Scientist: The target is 6,7-dimethyl-8-ribityllumazine synthase from an uncultured archaeon: MAEKKIRIAIVGSQFNLEITSPMLSEAISEAKRCGAEVAATAEVPGAYEIPFAVSKFLVRKDVDCVATVGAVIKGETKHDEAIMAAICSELLALSTRSGKPVGLGISGPGQTEEQAKARMKDYAHRSVHAALHMAALKI

The starting minibinder is: GFRLVRSTRVKEGDDYFLIFVFQSEEDLSAFYPLFFEADPDGEPAGAGSPYPVYLPIDTEEAAFERALAAIREFRAES

Predicted starting complex, target first:
Amino acid sequence: MAEKKIRIAIVGSQFNLEITSPMLSEAISEAKRCGAEVAATAEVPGAYEIPFAVSKFLVRKDVDCVATVGAVIKGETKHDEAIMAAICSELLALSTRSGKPVGLGISGPGQTEEQAKARMKDYAHRSVHAALHMAALKI
Amino acid sequence: GFRLVRSTRVKEGDDYFLIFVFQSEEDLSAFYPLFFEADPDGEPAGAGSPYPVYLPIDTEEAAFERALAAIREFRAES
């Protein structure tokens, strides 16, 4: 019955702080509401730097999973898609190599700032929920 | 690492999505799907957080179908 709290780290980008600062705050609040311990947080300059911070958290013994939050700004569709694919590929590799889940809450590609603001809470929550759900599977 | 083997835009009802399928370079039979929300004007503007699929799927097509199923679940919850 008494179970250890899942210890989650949260990585947020600092790009467009009007969007990403609230995303990080929402992720922290939601993790606590779900009964998890927030073991660490990091802010990185942009979504492109998220995989580096994730890699540093995944090697920590006091971290069970990581949630990511951020936004990819609008650009040409091909370039935005390629950047998102690269980030997702890197995060998937880091997750599978470490055996620890990484939740994705990086909005974009191709969105406007107004769309990102409208989506920020939902994305932050889904990132946390995915990370915690997978950490709880215990396999 | 992982290689992107499919990037496909799909429409479900009035909503648009982008699906990625990744293949493990270390296990060529392991495929991992992700999806994102997109906007209707042809730009992938509306990113949904992908539902993580951490269990490998045996074929690219089956991974794509799993992403479609996840999109339908996402829409039903919205």

Colleague: Every structure and every effect on binding here is a computational prediction, not a measurement.

Scientist: How is binding expected to change with Glu43His + Phe74Arg in the binder?

Colleague: It is likely much weaker than in the starting design, our reference. No reliable complex emerges. Binder Glu43 only grazes the target, but Phe74 rests against target Arg126, so an arginine there may bring charge repulsion.

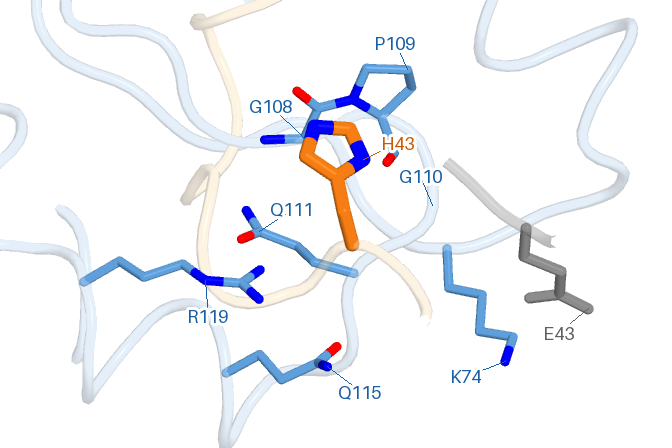
Binder Glu43His, overlaid on the earlier pose near target Lys74 and Gly110, with old side chains gray, new ones orange and target residues blue. Each close-up shows one of several predicted models, with close polar atoms joined by dashes; a bond that most other predictions lack is treated as absent in the text.

Scientist: Does Ser49Asp + Tyr51Phe weaken the interaction?

Colleague: No, it is predicted to tighten, and this becomes the reference. Binder Ser49 gives up its hydrogen bond to the target's Leu104 backbone, and neither new residue makes a lasting contact. Elsewhere, binder Pro44 gains packing on target Glu81, while binder Glu43 nears the like-charged target Asp80. These contacts don't readily explain the gain.

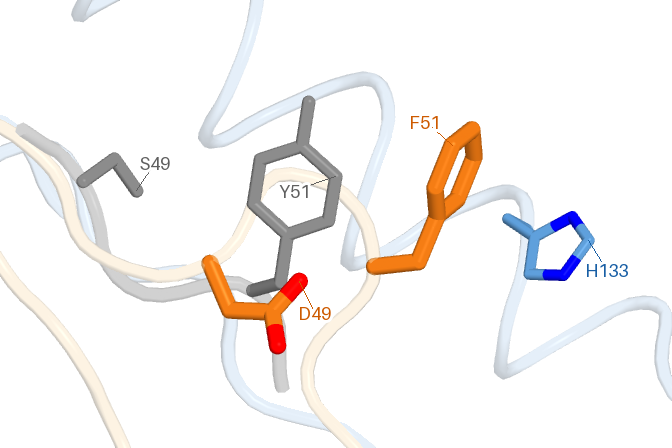
Binder Ser49Asp + Tyr51Phe near target His133, with the old binder overlaid on the new pose.

Scientist: Would it bind better or worse after Phe36Tyr + Glu37Tyr?

Colleague: Far worse, by prediction, with no dependable placement. In the reference, binder Phe36 packs against target Met84 and Cys88, and Glu37 hydrogen-bonds to target Tyr123. A hydroxyl may suit that greasy patch poorly, or the second ring may crowd its neighbors.

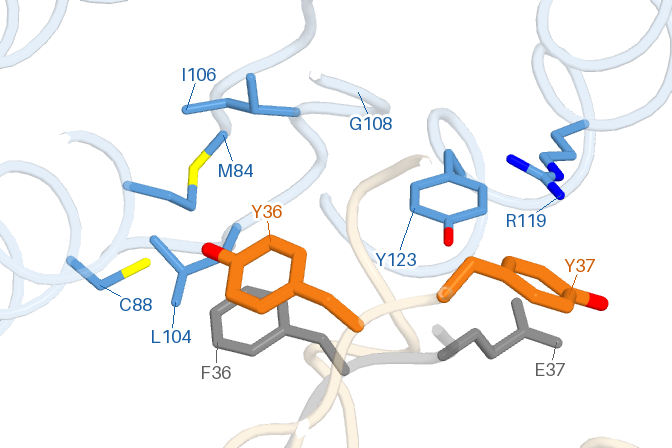
Binder Phe36Tyr + Glu37Tyr beside target Met84, Cys88 and Tyr123.

Scientist: With Leu4Tyr + Tyr32Leu + Tyr54Gln, would binding suffer?

Colleague: Yes, severely in the prediction, which leaves the pose uncertain. Binder Leu4 is marginal, but Tyr32 covers target Leu92 and Thr96. Tyr54 lies among target Leu92, Ser95, Pro101, Val102 and Met134, hydrogen-bonding to the Val102 backbone. Removing both rings plausibly costs much of that packing.

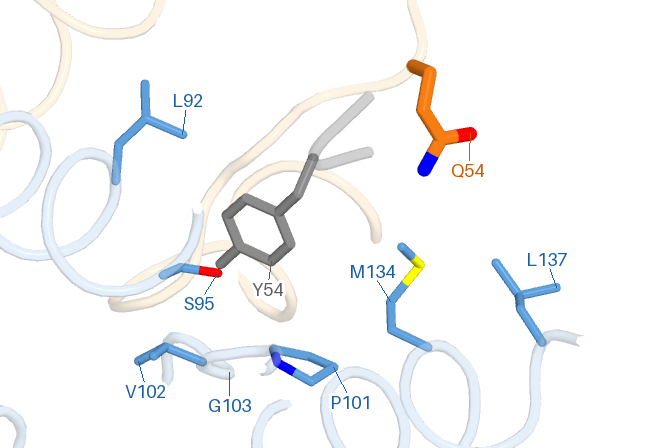
Binder Tyr54Gln, overlaid on the earlier pose near target Pro101, Val102 and Met134.

Scientist: Would Glu37Gln + Phe51Ser + Pro52Arg hurt how the binder sticks?

Colleague: Yes, it's predicted to hurt badly, and the docking becomes unreliable. Binder Glu37, the partner of target Tyr123, loses its charge, and a bulky cation replaces Pro52 against target Ala130. Phe51 has no stable contact to lose at this stage.

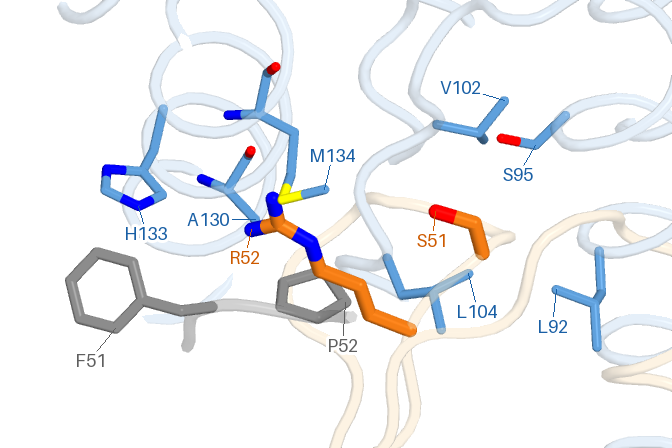
Binder Phe51Ser + Pro52Arg, overlaid on the earlier pose near target Ala130 and His133.

Scientist: What is expected of Gly46Tyr + Phe51Thr?

Colleague: Binding is likely impaired relative to the reference. Binder Gly46 skims target residues 106 to 108 and Tyr123, whereas the tyrosine packs against target Ser107. Position 51 has no persistent contact either way. The added packing doesn't explain the decline, though a ring may fit awkwardly where glycine sits.

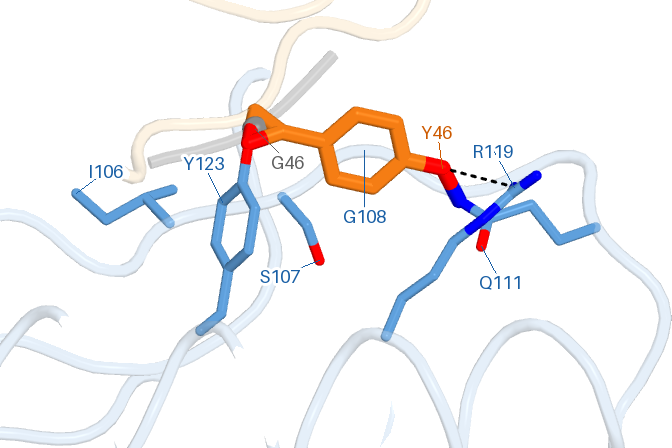
Binder Gly46Tyr beside target Ile106, Ser107 and Tyr123.

Scientist: Does Phe2Leu + Phe22Trp + Pro50Asn loosen the interaction?

Colleague: Yes, it is predicted to weaken sharply, without a credible pose. Binder Pro50 is peripheral, but Phe2 covers target Leu92, Ala93 and Thr96, and Phe22 covers target Ala85, Cys88, Ser89 and Leu92. Shrinking one ring and enlarging the other may spoil the fit along this helix.

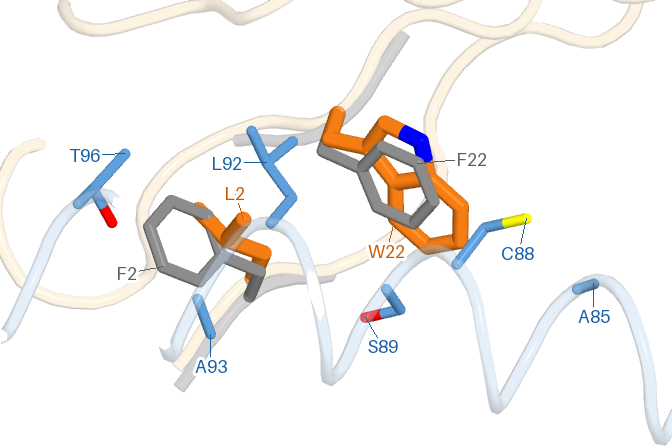
Binder Phe2Leu + Phe22Trp against target Cys88, Ser89 and Leu92.

Scientist: Better or worse after Phe2Thr + Phe20Tyr?

Colleague: Much worse, apparently, as no convincing complex is predicted. Threonine offers little of the surface that binder Phe2 lays on the helix. Binder Phe20 sits on target Glu81, Met84 and Ala85, where an added hydroxyl may lack room.

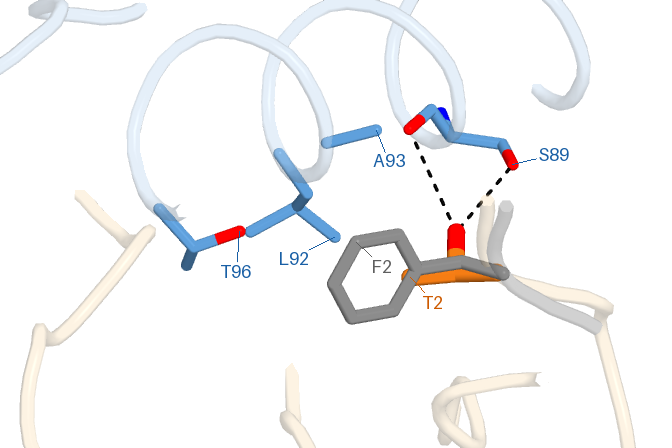
Binder Phe2Thr beside target Leu92, Ala93 and Thr96.

Scientist: If Phe2Met + Phe20Pro + Tyr54Trp were made, would binding suffer?

Colleague: Yes, it is expected to suffer greatly, and the binder's position is unresolved. Three packing rings change at once. Proline could disrupt the binder strand at position 20, and tryptophan lacks the hydroxyl that probably links binder Tyr54 to target Val102.

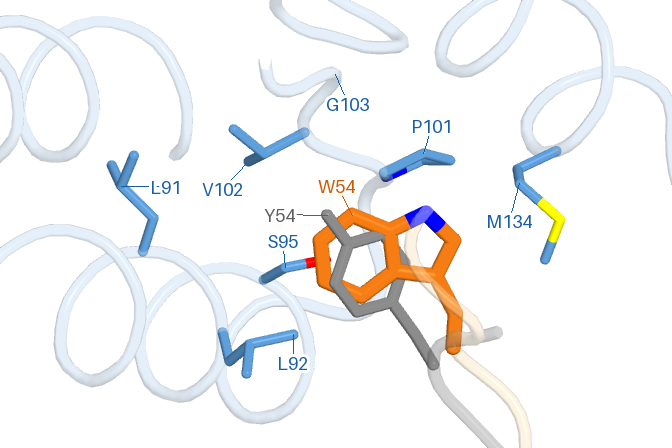
Binder Tyr54Trp near target Ser95, Pro101 and Val102.

Scientist: Would Glu43Lys + Pro44Ile + Pro52Asp hurt binding?

Colleague: No, it should help a great deal according to the prediction, and it becomes the reference. Binder Lys43 only brushes the target, but removes the like-charge pairing with target Asp80. Binder Ile44 trades proline's packing on target Glu81 and Pro109 for Asp80 and Met84, and its backbone hydrogen-bonds to target Asp80 and Gly110. Binder Asp52 gives up proline's packing on target Ala130 and just grazes Met134.

Nearby, binder Ala45 gains backbone bonds to target Gly108 and Gln111, and binder Asp39 meets Gly110, though binder Ala47 leaves target Tyr123. Unlike proline, isoleucine has a backbone NH to donate, which may help, but no single substitution can take the credit.

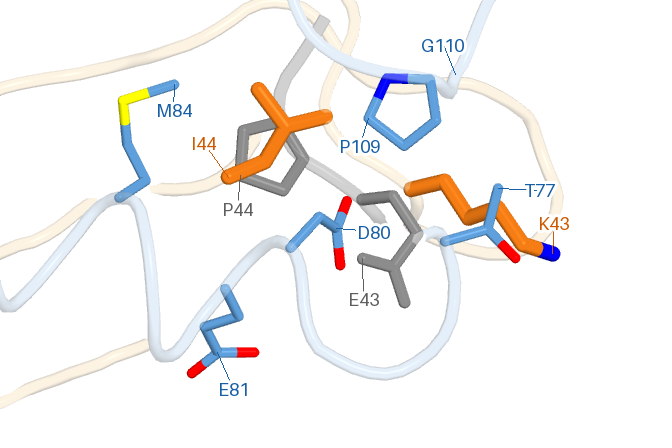
Binder Glu43Lys + Pro44Ile beside target Asp80, Met84 and Gly110.

Scientist: What is the expected outcome of Tyr32Asp + Val53Tyr?

Colleague: Binding is likely far below the reference, with no trustworthy arrangement. Binder Tyr32 leans on target Leu92, which Val53 only just reaches. A carboxylate is a poor partner for leucine, and the new ring may not fit.

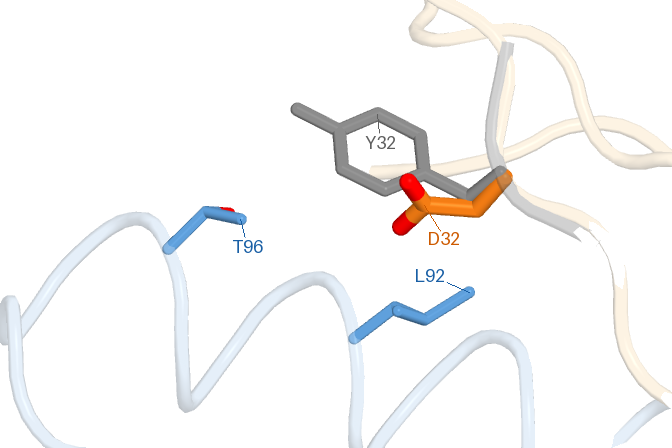
Binder Tyr32Asp, overlaid on the earlier pose near target Leu92 and Thr96.

Scientist: Does Glu26Pro + Tyr54Ile weaken the interaction?

Colleague: Yes, markedly, in the prediction. Binder position 26 loses just a faint contact with target Arg97. Ile54 touches only target Met134, giving up tyrosine's broad packing and its bond to Val102, which seems the likelier cost. Binder Leu55 also leaves Met134, and a new backbone bond from binder Ala47 to target Ile106 doesn't compensate.

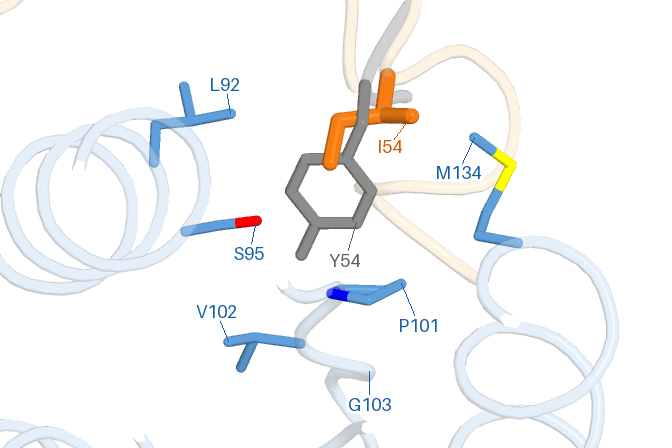
Binder Tyr54Ile near target Pro101, Val102 and Met134.

Scientist: Would it bind better or worse after Ser7Leu + Glu37Ile + Leu55Thr?

Colleague: Far worse, as modelled. Binder positions 7 and 37 swap hydrogen bonds to target Glu81 and Tyr123 for simple packing. Thr55 loses leucine's hold on target Met134 and Leu137. Binder Phe51 shifts from target His133 toward Leu91 and Leu92, while Tyr54 loses Leu92 and Ser95, suggesting a rearranged loop.

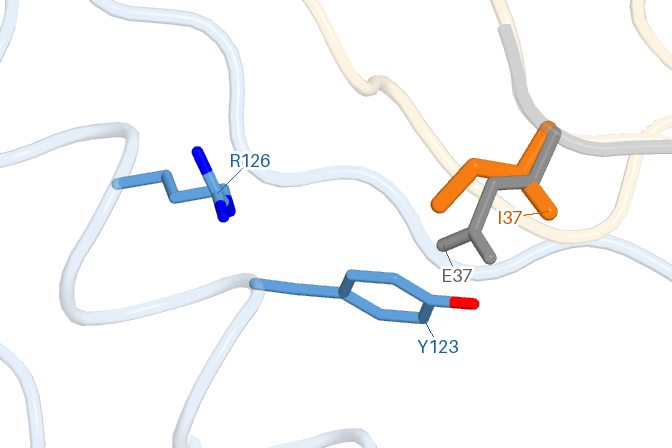
Binder Glu37Ile beside target Tyr123 and Arg126.

Scientist: With Phe2Tyr + Leu34Glu + Tyr54Leu, would binding suffer?

Colleague: Yes, a large drop is predicted. Binder Tyr2 keeps phenylalanine's contacts and adds a hydrogen bond to target Thr96, so the cause may lie elsewhere. Binder Glu34 exchanges target Cys88 for Leu104, putting charge on a nonpolar patch. Leu54 retains only target Pro101, and binder Ile44 lets go of target Asp80.

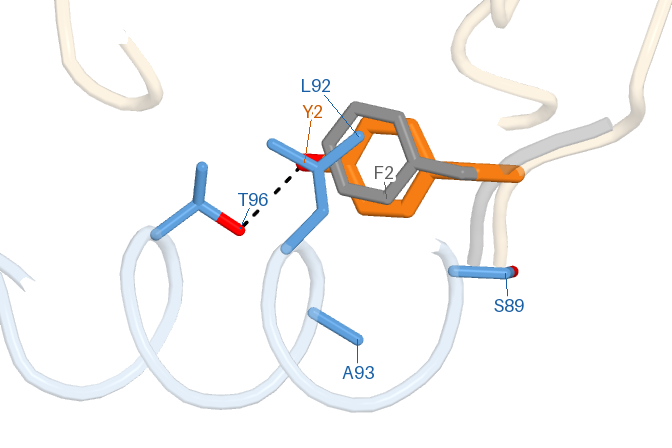
Binder Phe2Tyr against target Leu92, Ala93 and Thr96.

Scientist: Would Leu18Pro + Phe51Met hurt how it sticks?

Colleague: Yes, it's predicted to hurt considerably, leaving no clear pose. Binder Leu18 hardly reaches target Glu81, but proline could distort its strand. Binder Phe51 by now packs against target His129, Ala130 and His133, a fit that flexible methionine may not reproduce.

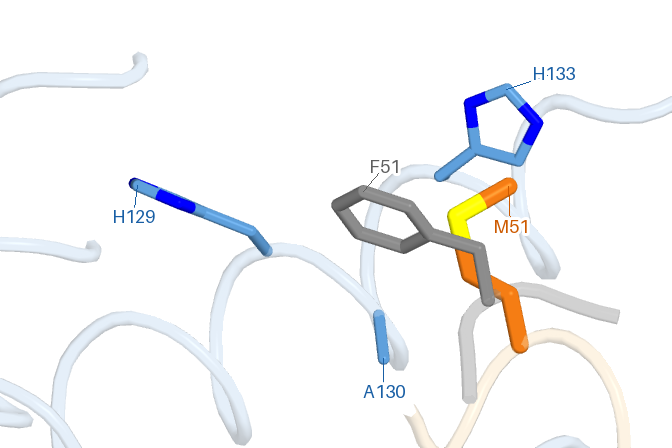
Binder Phe51Met beside target His129, Ala130 and His133.

Scientist: How is Leu34Ile + Phe36Trp + Tyr54Lys expected to compare with the reference?

Colleague: Binding is likely heavily impaired. Binder Ile34 adds target Leu104 to Cys88, while Trp36 keeps target Met84 and swaps Leu104 for Cys88. Lys54 still bonds to the target's Val102 backbone but loses the ring's packing, hinting that the bond alone is insufficient. Binder Glu37 also approaches the like-charged target Asp122.

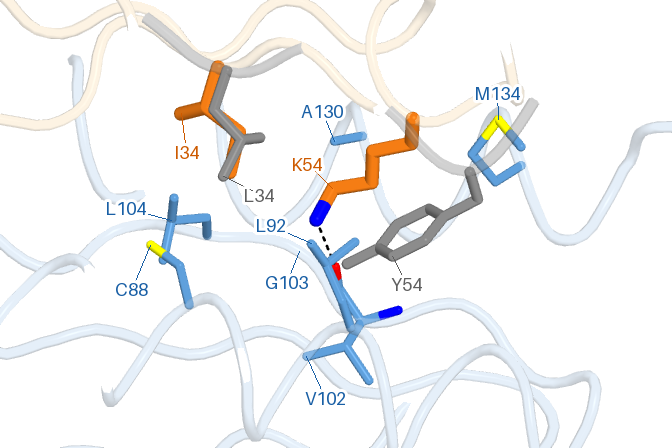
Binder Leu34Ile + Tyr54Lys near target Cys88, Val102 and Leu104.

Scientist: Does Phe2Arg + Arg9Glu weaken the interaction?

Colleague: Yes, the prediction is far weaker, with the docking in doubt. Binder position 2 brings charge to the largely nonpolar surface around target Leu92. Binder Arg9 forms a salt bridge with target Glu81, which glutamate would probably repel.

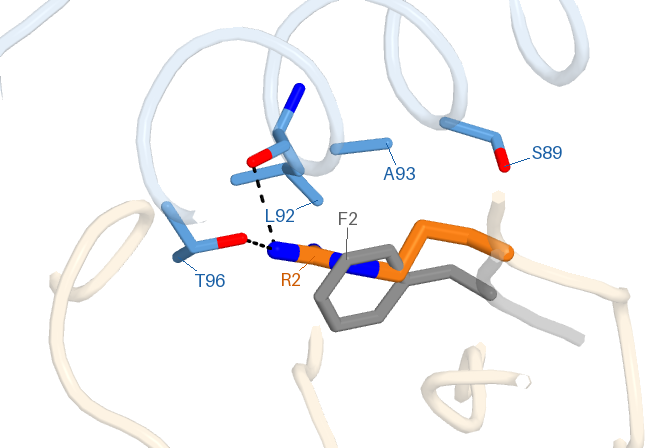
Binder Phe2Arg near target Ser89, Leu92 and Thr96.

Scientist: Better or worse after Ser7Asn + Tyr54Lys?

Colleague: Much worse, by prediction, and no settled pose appears. Asparagine may be too long to copy binder Ser7's bond to target Glu81, and lysine again removes the binder's Tyr54 ring.

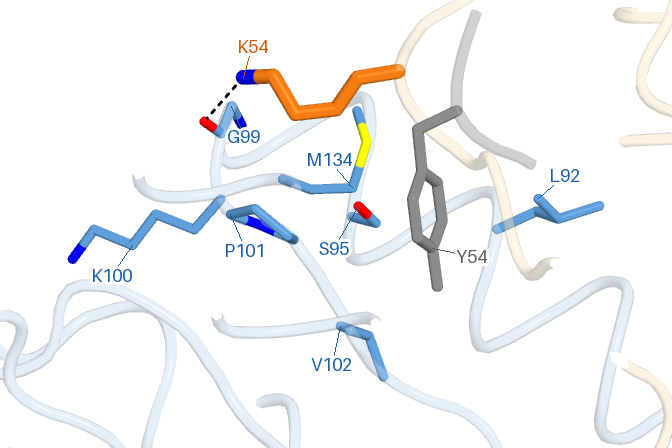
Binder Tyr54Lys near target Leu92, Pro101 and Val102.

Scientist: Which design comes out best overall?

Colleague: The one carrying Ser49Asp + Tyr51Phe and Glu43Lys + Pro44Ile + Pro52Asp. It has a confidently modelled interface and is predicted to bind far better than the start: GFRLVRSTRVKEGDDYFLIFVFQSEEDLSAFYPLFFEADPDGKIAGAGDPFDVYLPIDTEEAAFERALAAIREFRAES

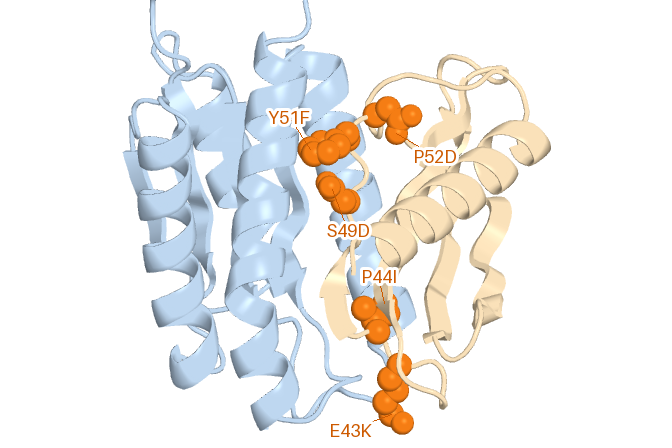
The final complex, with the target pale blue, the binder pale orange and side chains that differ from the start as orange spheres.

Scientist: What does this target want from a binder?

Colleague: The predictions favor hydrophobic cover along the target helix from Met84 to Thr96, supplied by binder Phe2, Phe20, Phe22, Tyr32, Leu34 and Phe36. They favor binder Tyr54, combining packing with a bond to target Val102, flanked by Phe51 and Leu55 against the target's His129 to Leu137 stretch. Binder Ser7 and Arg9 supply polar partners for target Glu81, and binder Glu37 does so for target Tyr123. Binder positions 44 and 45 suit backbones free to bond with target Asp80 and the loop around Gly110.

They disfavor acids facing target Asp80 or Glu81, charges on the nonpolar patches, prolines within strands and replacing Tyr54. Since every trial combines substitutions, these preferences remain inferences at any single position.